# Changing a minibinder against a DUF669 domain-containing protein

The surface this binder covers is a stretch of strands and neighboring loops, where methionine, valine, isoleucine and aromatic side chains lie alongside polar and charged ones. It belongs to a DUF669 domain-containing protein from Bacillaceae, and a 94-residue minibinder meets it with helices 2 and 5. All structures and binding effects here are computed, not measured.

Target sequence: MADIKTEVQSIRDFVAPELPGATFKLQNMPDTYKAAELVIELVGSKAGTETASSYRIDQTYQLVYFGTSKLDCLTKMQAIERLLNDKQMIPLGARYLRIGSFSLSQSFKTETTGVFAVIGMLEAEIRETRTYVAYEPINNLETDTTVFTEEDE

Starting binder: NNFLKKSGLGKQAAWAVAFMTQNFINRYRKMAKKTKDKKEKKEFKKIARAFQAYYQDPKLYKDLKKVVKKTKNKKVKKTVEKLISEMDDVMKNQ

In silico complex, binder last:
């Protein structure tokens, strides 16, 4: 089961080829911005029932790219937008972040002189298999087994 | 907390304005905790509260601007006025 750290690391690794030379911050928005930096944060999470055998976690990630101009920010984030819409899935260990949408804000000037930004909001889901007790078919259910807390294999 | 729904802004502009607002809430709360000057601490808290109030109720944008106008520390006032100007620009260009 992936955690927040693994999720944002996987997003960074997936998008980094589109941003050569950029630096990354994960779950850590700086007080002072610098150009050529992408900050990735999980900002919302919602779990719900998908089926009797699975459930999903709907994640909202905020990606903020800081650049040298409004055009620089839009160009870089549009490359990420195209990548995410083209691939639809980001590897997450044995599972996937399944991309629902990625949408961009307006570009804007920040209060840090010479630094501009665009915000991307990534909506993605992680599907988890429910843990349930599997019993032998009724013709195989016997009372002498026990249990077992001990692993066999 | 549904600034995006309550703001009356288009979605793309609302994300930008929400980011700028939340960033300044956090920044001025942090600065208020660090400063030992009573006048500075009070002013930083007032700024953070004004941004928080706007974030919770976008109708309070004019009240936020009034707090900024009354800010006495010249460096702080200049920084916050610059942010307000960029927020206004985003709102105007949506």
């Amino acid at each position: 089961m992936a955690d927040i750290k693994t999720e944002v690391q996987s997003i960074r690794d997936f998008v980094a080829p589109e941003l050569p030379g950029a630096t990354f911050k994960l779950q850590n928005m700086p007080d002072t911005y610098k150009a050529a930096e992408l900050v990735i944060e999980l900002v919302g999470s919602k779990a719900g029932t998908e089926t009797a055998s699975s459930y999903r976690i709907d994640q909202t990630y905020q990606l903020v790219y800081f650049g040298t101009s409004k055009l620089d920010c839009l160009t870089k984030m549009q490359a990420i937008e195209r990548l995410l819409n083209d691939k639809q899935m980001i590897p997450l260990g044995a599972r996937y972040l399944r991309i629902g949408s990625f949408s961009l804000s307006q570009s804007f000037k920040t209060e840090t002189t010479g630094v501009f930004a665009v915000i991307g909001m990534l909506e993605a889901e992680i599907r988890e298999t429910r843990t349930y007790v599997a019993y032998e078919p009724i013709n195989n259910l016997e009372t002498d087994t026990t249990v077992f807390t001990e692993e066999d294999e | 907390n549904n600034f995006l729904k309550k703001s009356g802004l288009g979605k793309q502009a609302a994300w930008a304005v929400a980011f700028m607002t939340q960033n300044f809430i956090n920044r001025y709360r942090k600065m208020a905790k660090k400063t030992k000057d009573k006048k500075e601490k009070k002013e930083f808290k007032k700024i953070a509260r004004a941004f928080q109030a706007y974030y919770q109720d976008p109708k309070l944008y004019k009240d936020l601007k009034k707090v900024v106008k009354k800010t006495k520390n010249k460096k702080v006032k200049k920084t916050v006025e610059k942010l307000i100007s960029e927020m206004d620009d985003v709102m105007k260009n949506q």

At the start, the binder's helix 2 lays Q12 and W15 beside target L104 and S105, sets A16, F19 and M20 around target F108, and reaches target E111 with N23, F24 and R27. Helix 5 meets the target loop carrying K109 and T113. Each candidate is built on the running best and compared with it.

## F24Y

Next to the running best, the F24Y variant is predicted to bind about equally well. On helix 2, F24 rests against target E111, and tyrosine keeps that contact while adding a hydrogen bond. Binder E86 and V90 also pick up hydrogen bonds to the target. These may bring little because polar groups must give up water to pair with each other. The starting design stays.

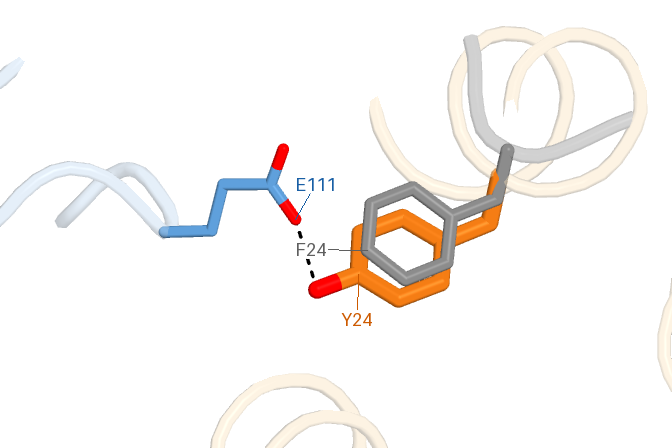
F24Y beside target E111, with the old side chain in gray, the new one in orange and the target in blue. Only one of the repeated predictions is pictured each time, with dashes for its possible hydrogen bonds; only those that persist from model to model count as bonds in the text.

## E86Q

Predicted affinity for E86Q is essentially unaltered. Glutamate and glutamine both lean on target K109 from helix 5. They have nearly the same shape, so the tie suggests that a negative charge here adds little, even beside a lysine. The change is not kept.

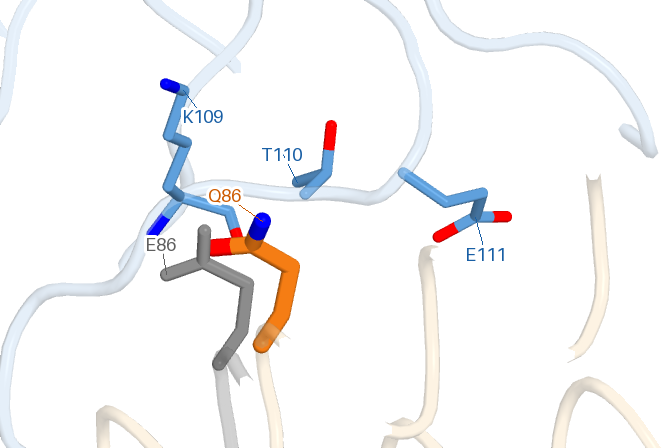
E86Q with target K109, T110 and E111.

## F19L

Honestly, the F19L mutant looks like a big step backward in the predictions. From helix 2, F19 reaches into a hydrophobic patch formed by target M29, Y33, V64, F66, F108 and I119. Leucine still meets M29, V64 and I119 but loses the aromatic partners. Being greasy is apparently not enough, and the patch seems to need the reach and flat face of a ring. F19 stays.

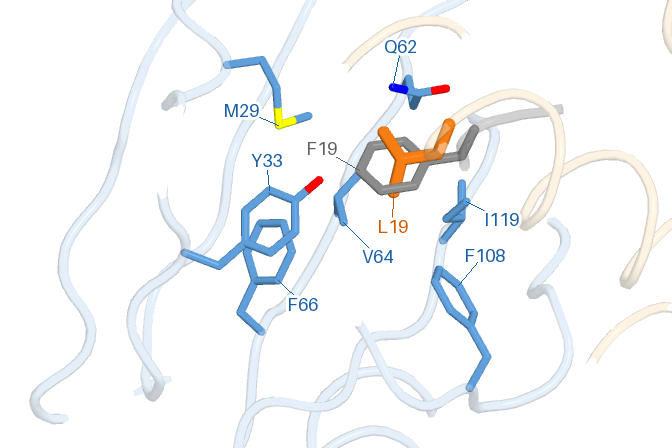
F19L among target M29, Y33, Q62, V64, F66, F108 and I119.

## F19Y

Against the running best, the F19Y variant loses on predicted affinity. Tyrosine retains target M29, V64, F108 and I119, but trades Y33 and F66 for Q62. Keeping the ring may explain why the loss is milder than with leucine, while the added hydroxyl probably sits poorly in a largely nonpolar space. Phenylalanine remains.

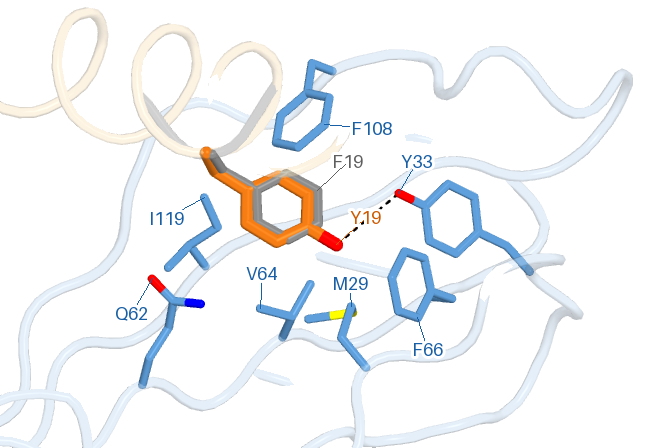
F19Y among target M29, Y33, Q62, V64, F66, F108 and I119.

## N26R

Within the binder, the N26R change increases predicted affinity for the target. N26, on helix 2, has no consistent partner, and the longer arginine only grazes target M29 and Y33. Elsewhere, binder E86 gains a hydrogen bond to the backbone of target K109, but that bond also appears with F24Y and F19Y. The contacts therefore leave the gain unexplained. N26R joins the running best.

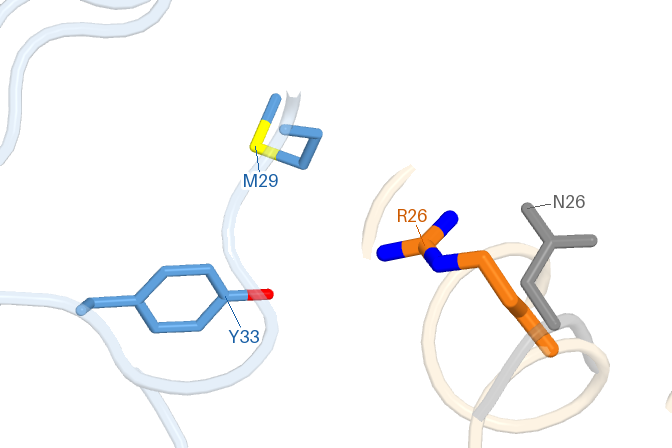
N26R near target M29 and Y33.

## F19Q

Next to the running best, the F19Q variant is predicted to bind far worse. In the running best, F19 nestles against target M29, V64, F108 and I119. With glutamine, the binder cannot be placed reliably on the target, so there are no new contacts to read. A polar amide is presumably a poor substitute for a ring in this patch. The change is dropped.

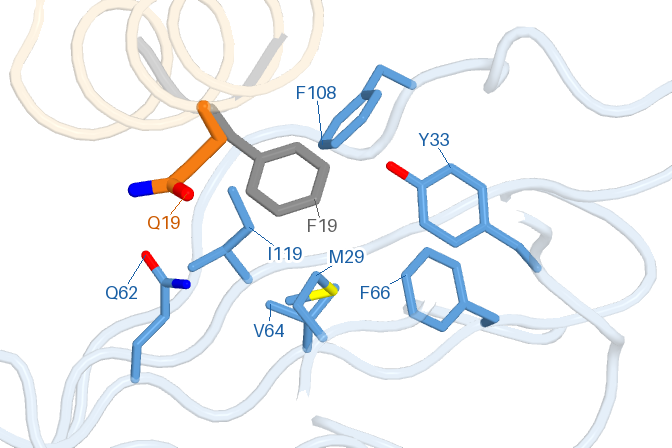
F19Q laid onto the earlier design's pose, with target M29, Y33, Q62, V64, F66, F108 and I119.

## E86W

Computed affinity for E86W is badly compromised. In the running best, E86 forms a salt bridge with target K70, lies against F108 and K109, and hydrogen bonds to the K109 backbone. Tryptophan keeps F108 and the backbone bond but gives up the rest.

Over on helix 2, binder Q12 loses its backbone hydrogen bond with target Q106, and binder N23 loses its bond to target E111. The bulky ring may be nudging the whole binder out of position. It is not kept.

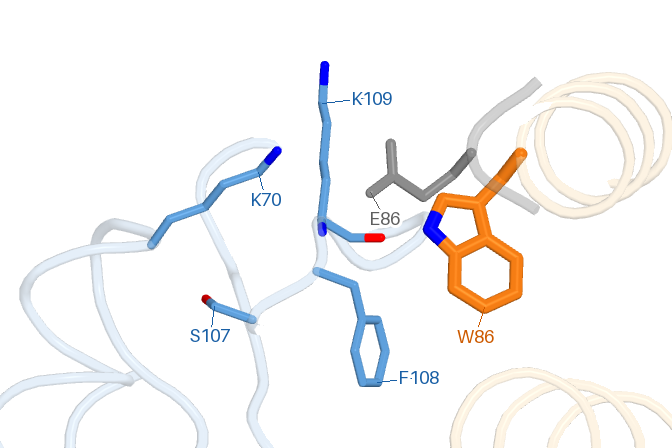
E86W with target K70, S107, F108 and K109.

## M20D

The M20D mutant looks like a major setback for predicted binding. Methionine on helix 2 covers target F108, a good match of flexible nonpolar chain and aromatic ring. Aspartate abandons that contact and puts a negative charge near target E111.

Lost packing and repulsion probably both contribute. Other contacts shift too, with binder Q12 exchanging its bond to target Q106 for one to L104. M20 stays.

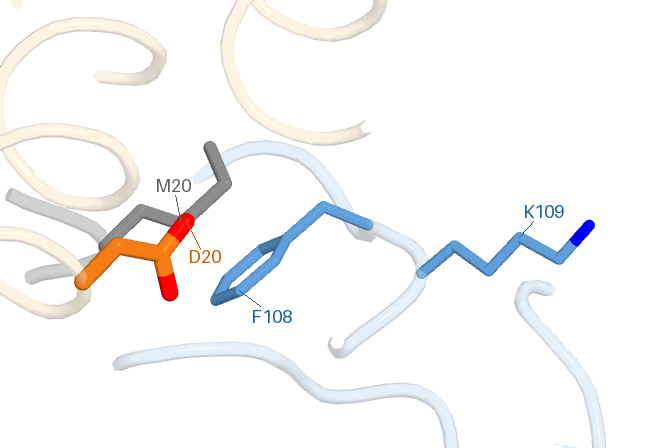
M20D beside target F108 and K109.

## A13P and E86D

Against the running best, the variant with A13P and E86D loses heavily on predicted affinity. Binder position 13 only brushes target Q106 with either residue, but proline lacks a backbone NH and could distort helix 2. On helix 5, the shorter aspartate loses the salt bridge to target K70, the F108 contact and the K109 backbone bond, merely skimming K109 and T110. Either change or both could be responsible, and neither is carried forward.

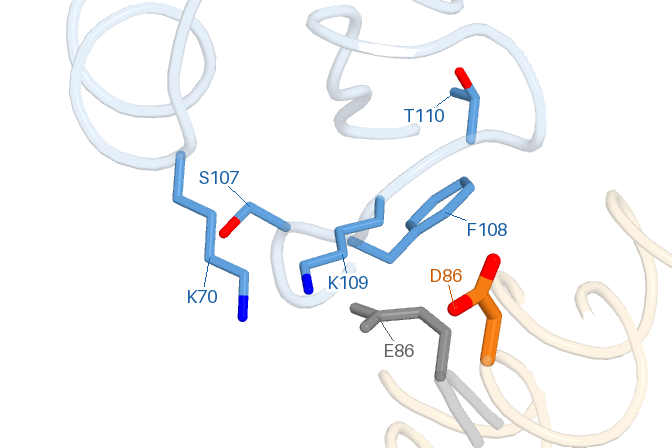
E86D with target K70, S107, F108, K109 and T110.

## E86A

The E86A change raises the binder's modelled affinity for the target. Alanine gives up the salt bridge to target K70, the F108 contact and the K109 backbone bond, and tucks against K109 and T110. Meanwhile, binder R27 gains contact with target D31 and a hydrogen bond to Y33, and binder K82 settles against target E111.

A small side chain may let the binder seat more comfortably on this loop. That reading fits both the tie with glutamine and the large loss with tryptophan: size seems to matter more than charge. The running best now carries N26R and E86A.

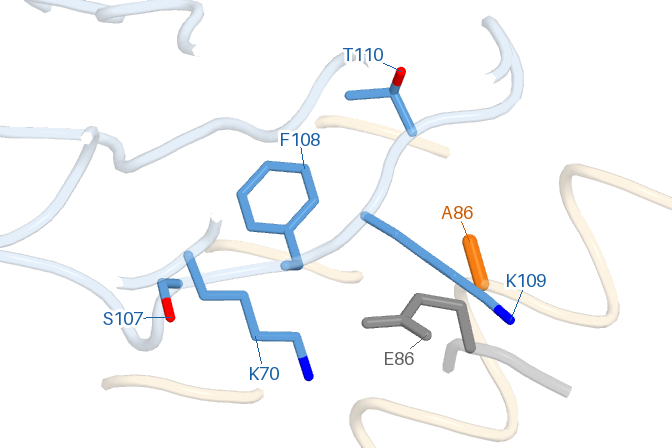
E86A with target K70, S107, F108, K109 and T110.

## N23F

Next to the running best, the N23F variant is expected to bind worse. N23, on helix 2, hydrogen bonds to target Y33, and phenylalanine replaces that bond with nonpolar contact to M29 and Y33. One turn along, binder R27 loses its own bond to Y33 and its packing against target D31. The ring likely disrupts a polar network worth more than the surface it covers. N23 stays.

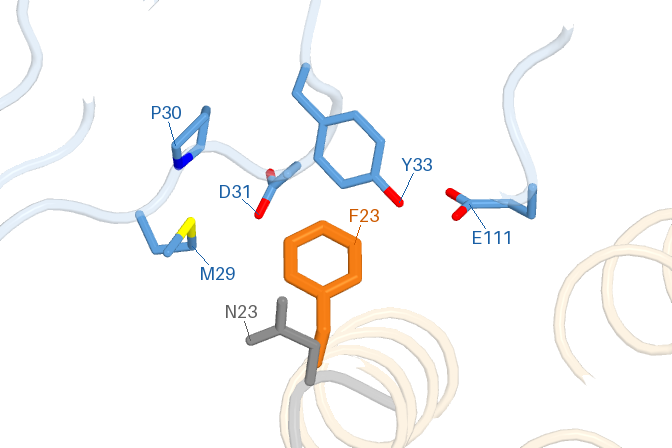
N23F with target M29, P30, D31, Y33 and E111.

## V90M

Predicted affinity for V90M is compromised. On helix 5, valine sits against target F108, and methionine extends that contact to Q106. However, binder Q12 loses its backbone hydrogen bond with the same Q106, which suggests that the longer side chain crowds this spot. Valine is retained.

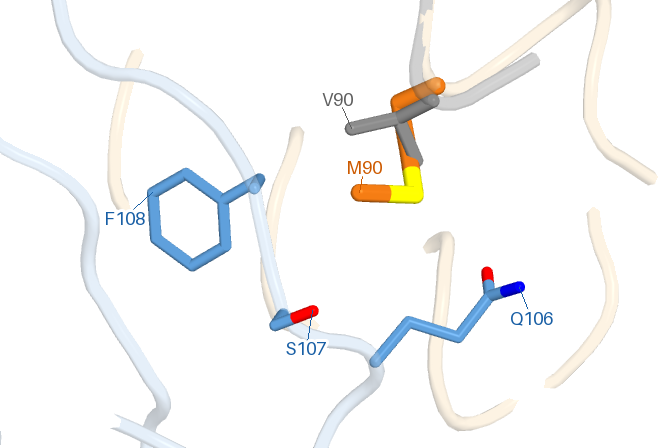
V90M beside target Q106, S107 and F108.

## W15Q and M31R

Honestly, the mutant with W15Q and M31R looks like an improvement in predicted binding. Both positions are on helix 2. W15 spreads over target S103, L104, S105 and M121, whereas glutamine touches only S105. Binder M31 has no lasting contact, but arginine there forms a salt bridge with target D31. Binder R27 also gains a salt bridge to that aspartate as binder K30 loses one.

Better charge pairing is a plausible reason, but the changes arrive together, so neither can claim the credit. Both enter the running best.

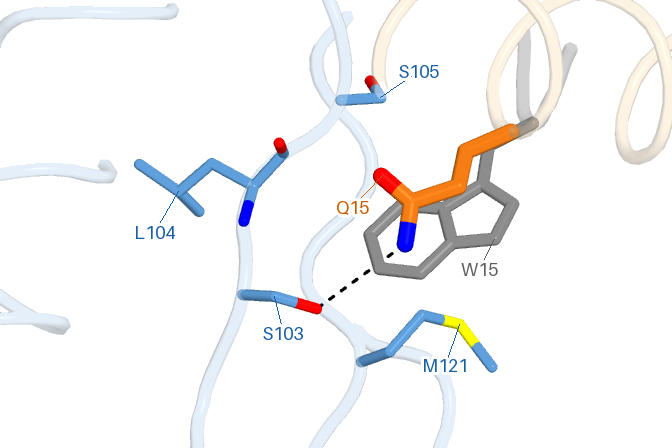
W15Q with target S103, L104, S105 and M121.

## A16L

Against the running best, the A16L variant loses on computed affinity. Alanine on helix 2 fits against target F108, and leucine also reaches I119. Yet binder Q12, a turn away, loses its contacts with target S105 and Q106, including the backbone hydrogen bond. The extra bulk probably lifts this part of the helix off the target. A16 stays.

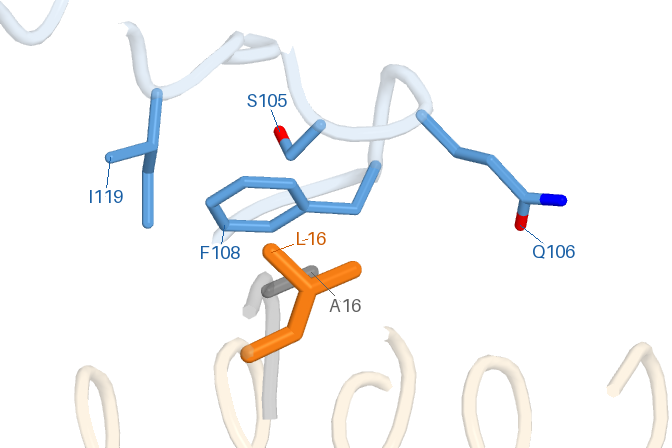
A16L with target S105, Q106, F108 and I119.

## Q12V

Within the binder, the Q12V change sharply decreases predicted affinity. Like glutamine, valine touches target S105 and Q106, but the backbone hydrogen bond with Q106 disappears. Along helix 2, binder Q15, F19 and F24 lose contact with target S105, Q62 and E111 respectively, and new salt bridges elsewhere do not compensate. Valine branches close to the backbone and suits helices less well, so it may alter how this one sits. Q12 stays.

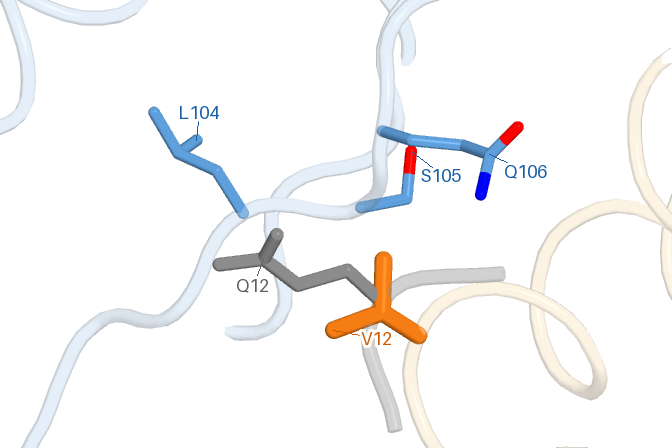
Q12V beside target L104, S105 and Q106.

## The design with W15Q, N26R, M31R and E86A

The overall best carries these four changes. It is predicted to bind far better than the start, and its interface is modelled with confidence. In this complex, binder R26 forms a salt bridge with target E41, a possible clue to its earlier benefit, and binder D89 pairs with target K70.

Final binder: NNFLKKSGLGKQAAQAVAFMTQNFIRRYRKRAKKTKDKKEKKEFKKIARAFQAYYQDPKLYKDLKKVVKKTKNKKVKKTVEKLISAMDDVMKNQ

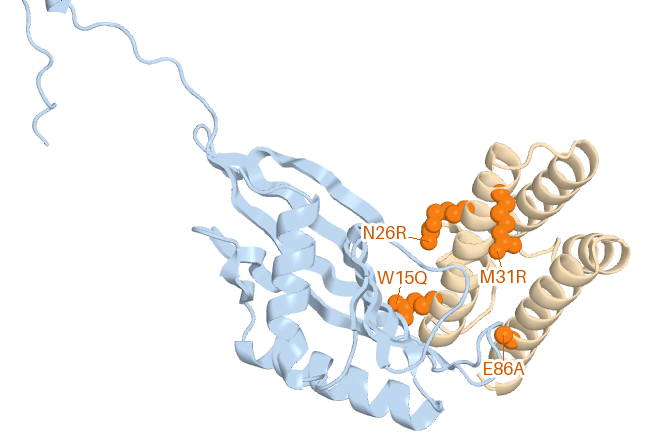
The final complex, with the target in pale blue, the binder in pale orange and side chains that differ from the start as orange spheres.

## What this target wants from a binder

The predictions favor a nonpolar center on helix 2, with phenylalanine at 19 against target M29, V64, F108 and I119, and methionine at 20 and a small alanine at 16 against F108. Around that center they favor polar residues: glutamine at 12, where the backbone pairs with target Q106, and asparagine at 23 for target Y33. Arginines at 26, 27 and 31 complement the target's acidic D31, E41 and E111. Position 24 accepts phenylalanine or tyrosine, and 15 can do without tryptophan, at least alongside R31. On helix 5, the preferred residues are compact, with alanine at 86 and valine at 90.

The predictions argue against removing the ring or adding polarity at 19, placing an acid at 20 or valine at 12, and combining proline at 13 with aspartate at 86. They also disfavor extra bulk at 16, 23, 86 and 90, where each larger side chain tried comes with a lost hydrogen bond elsewhere in the interface.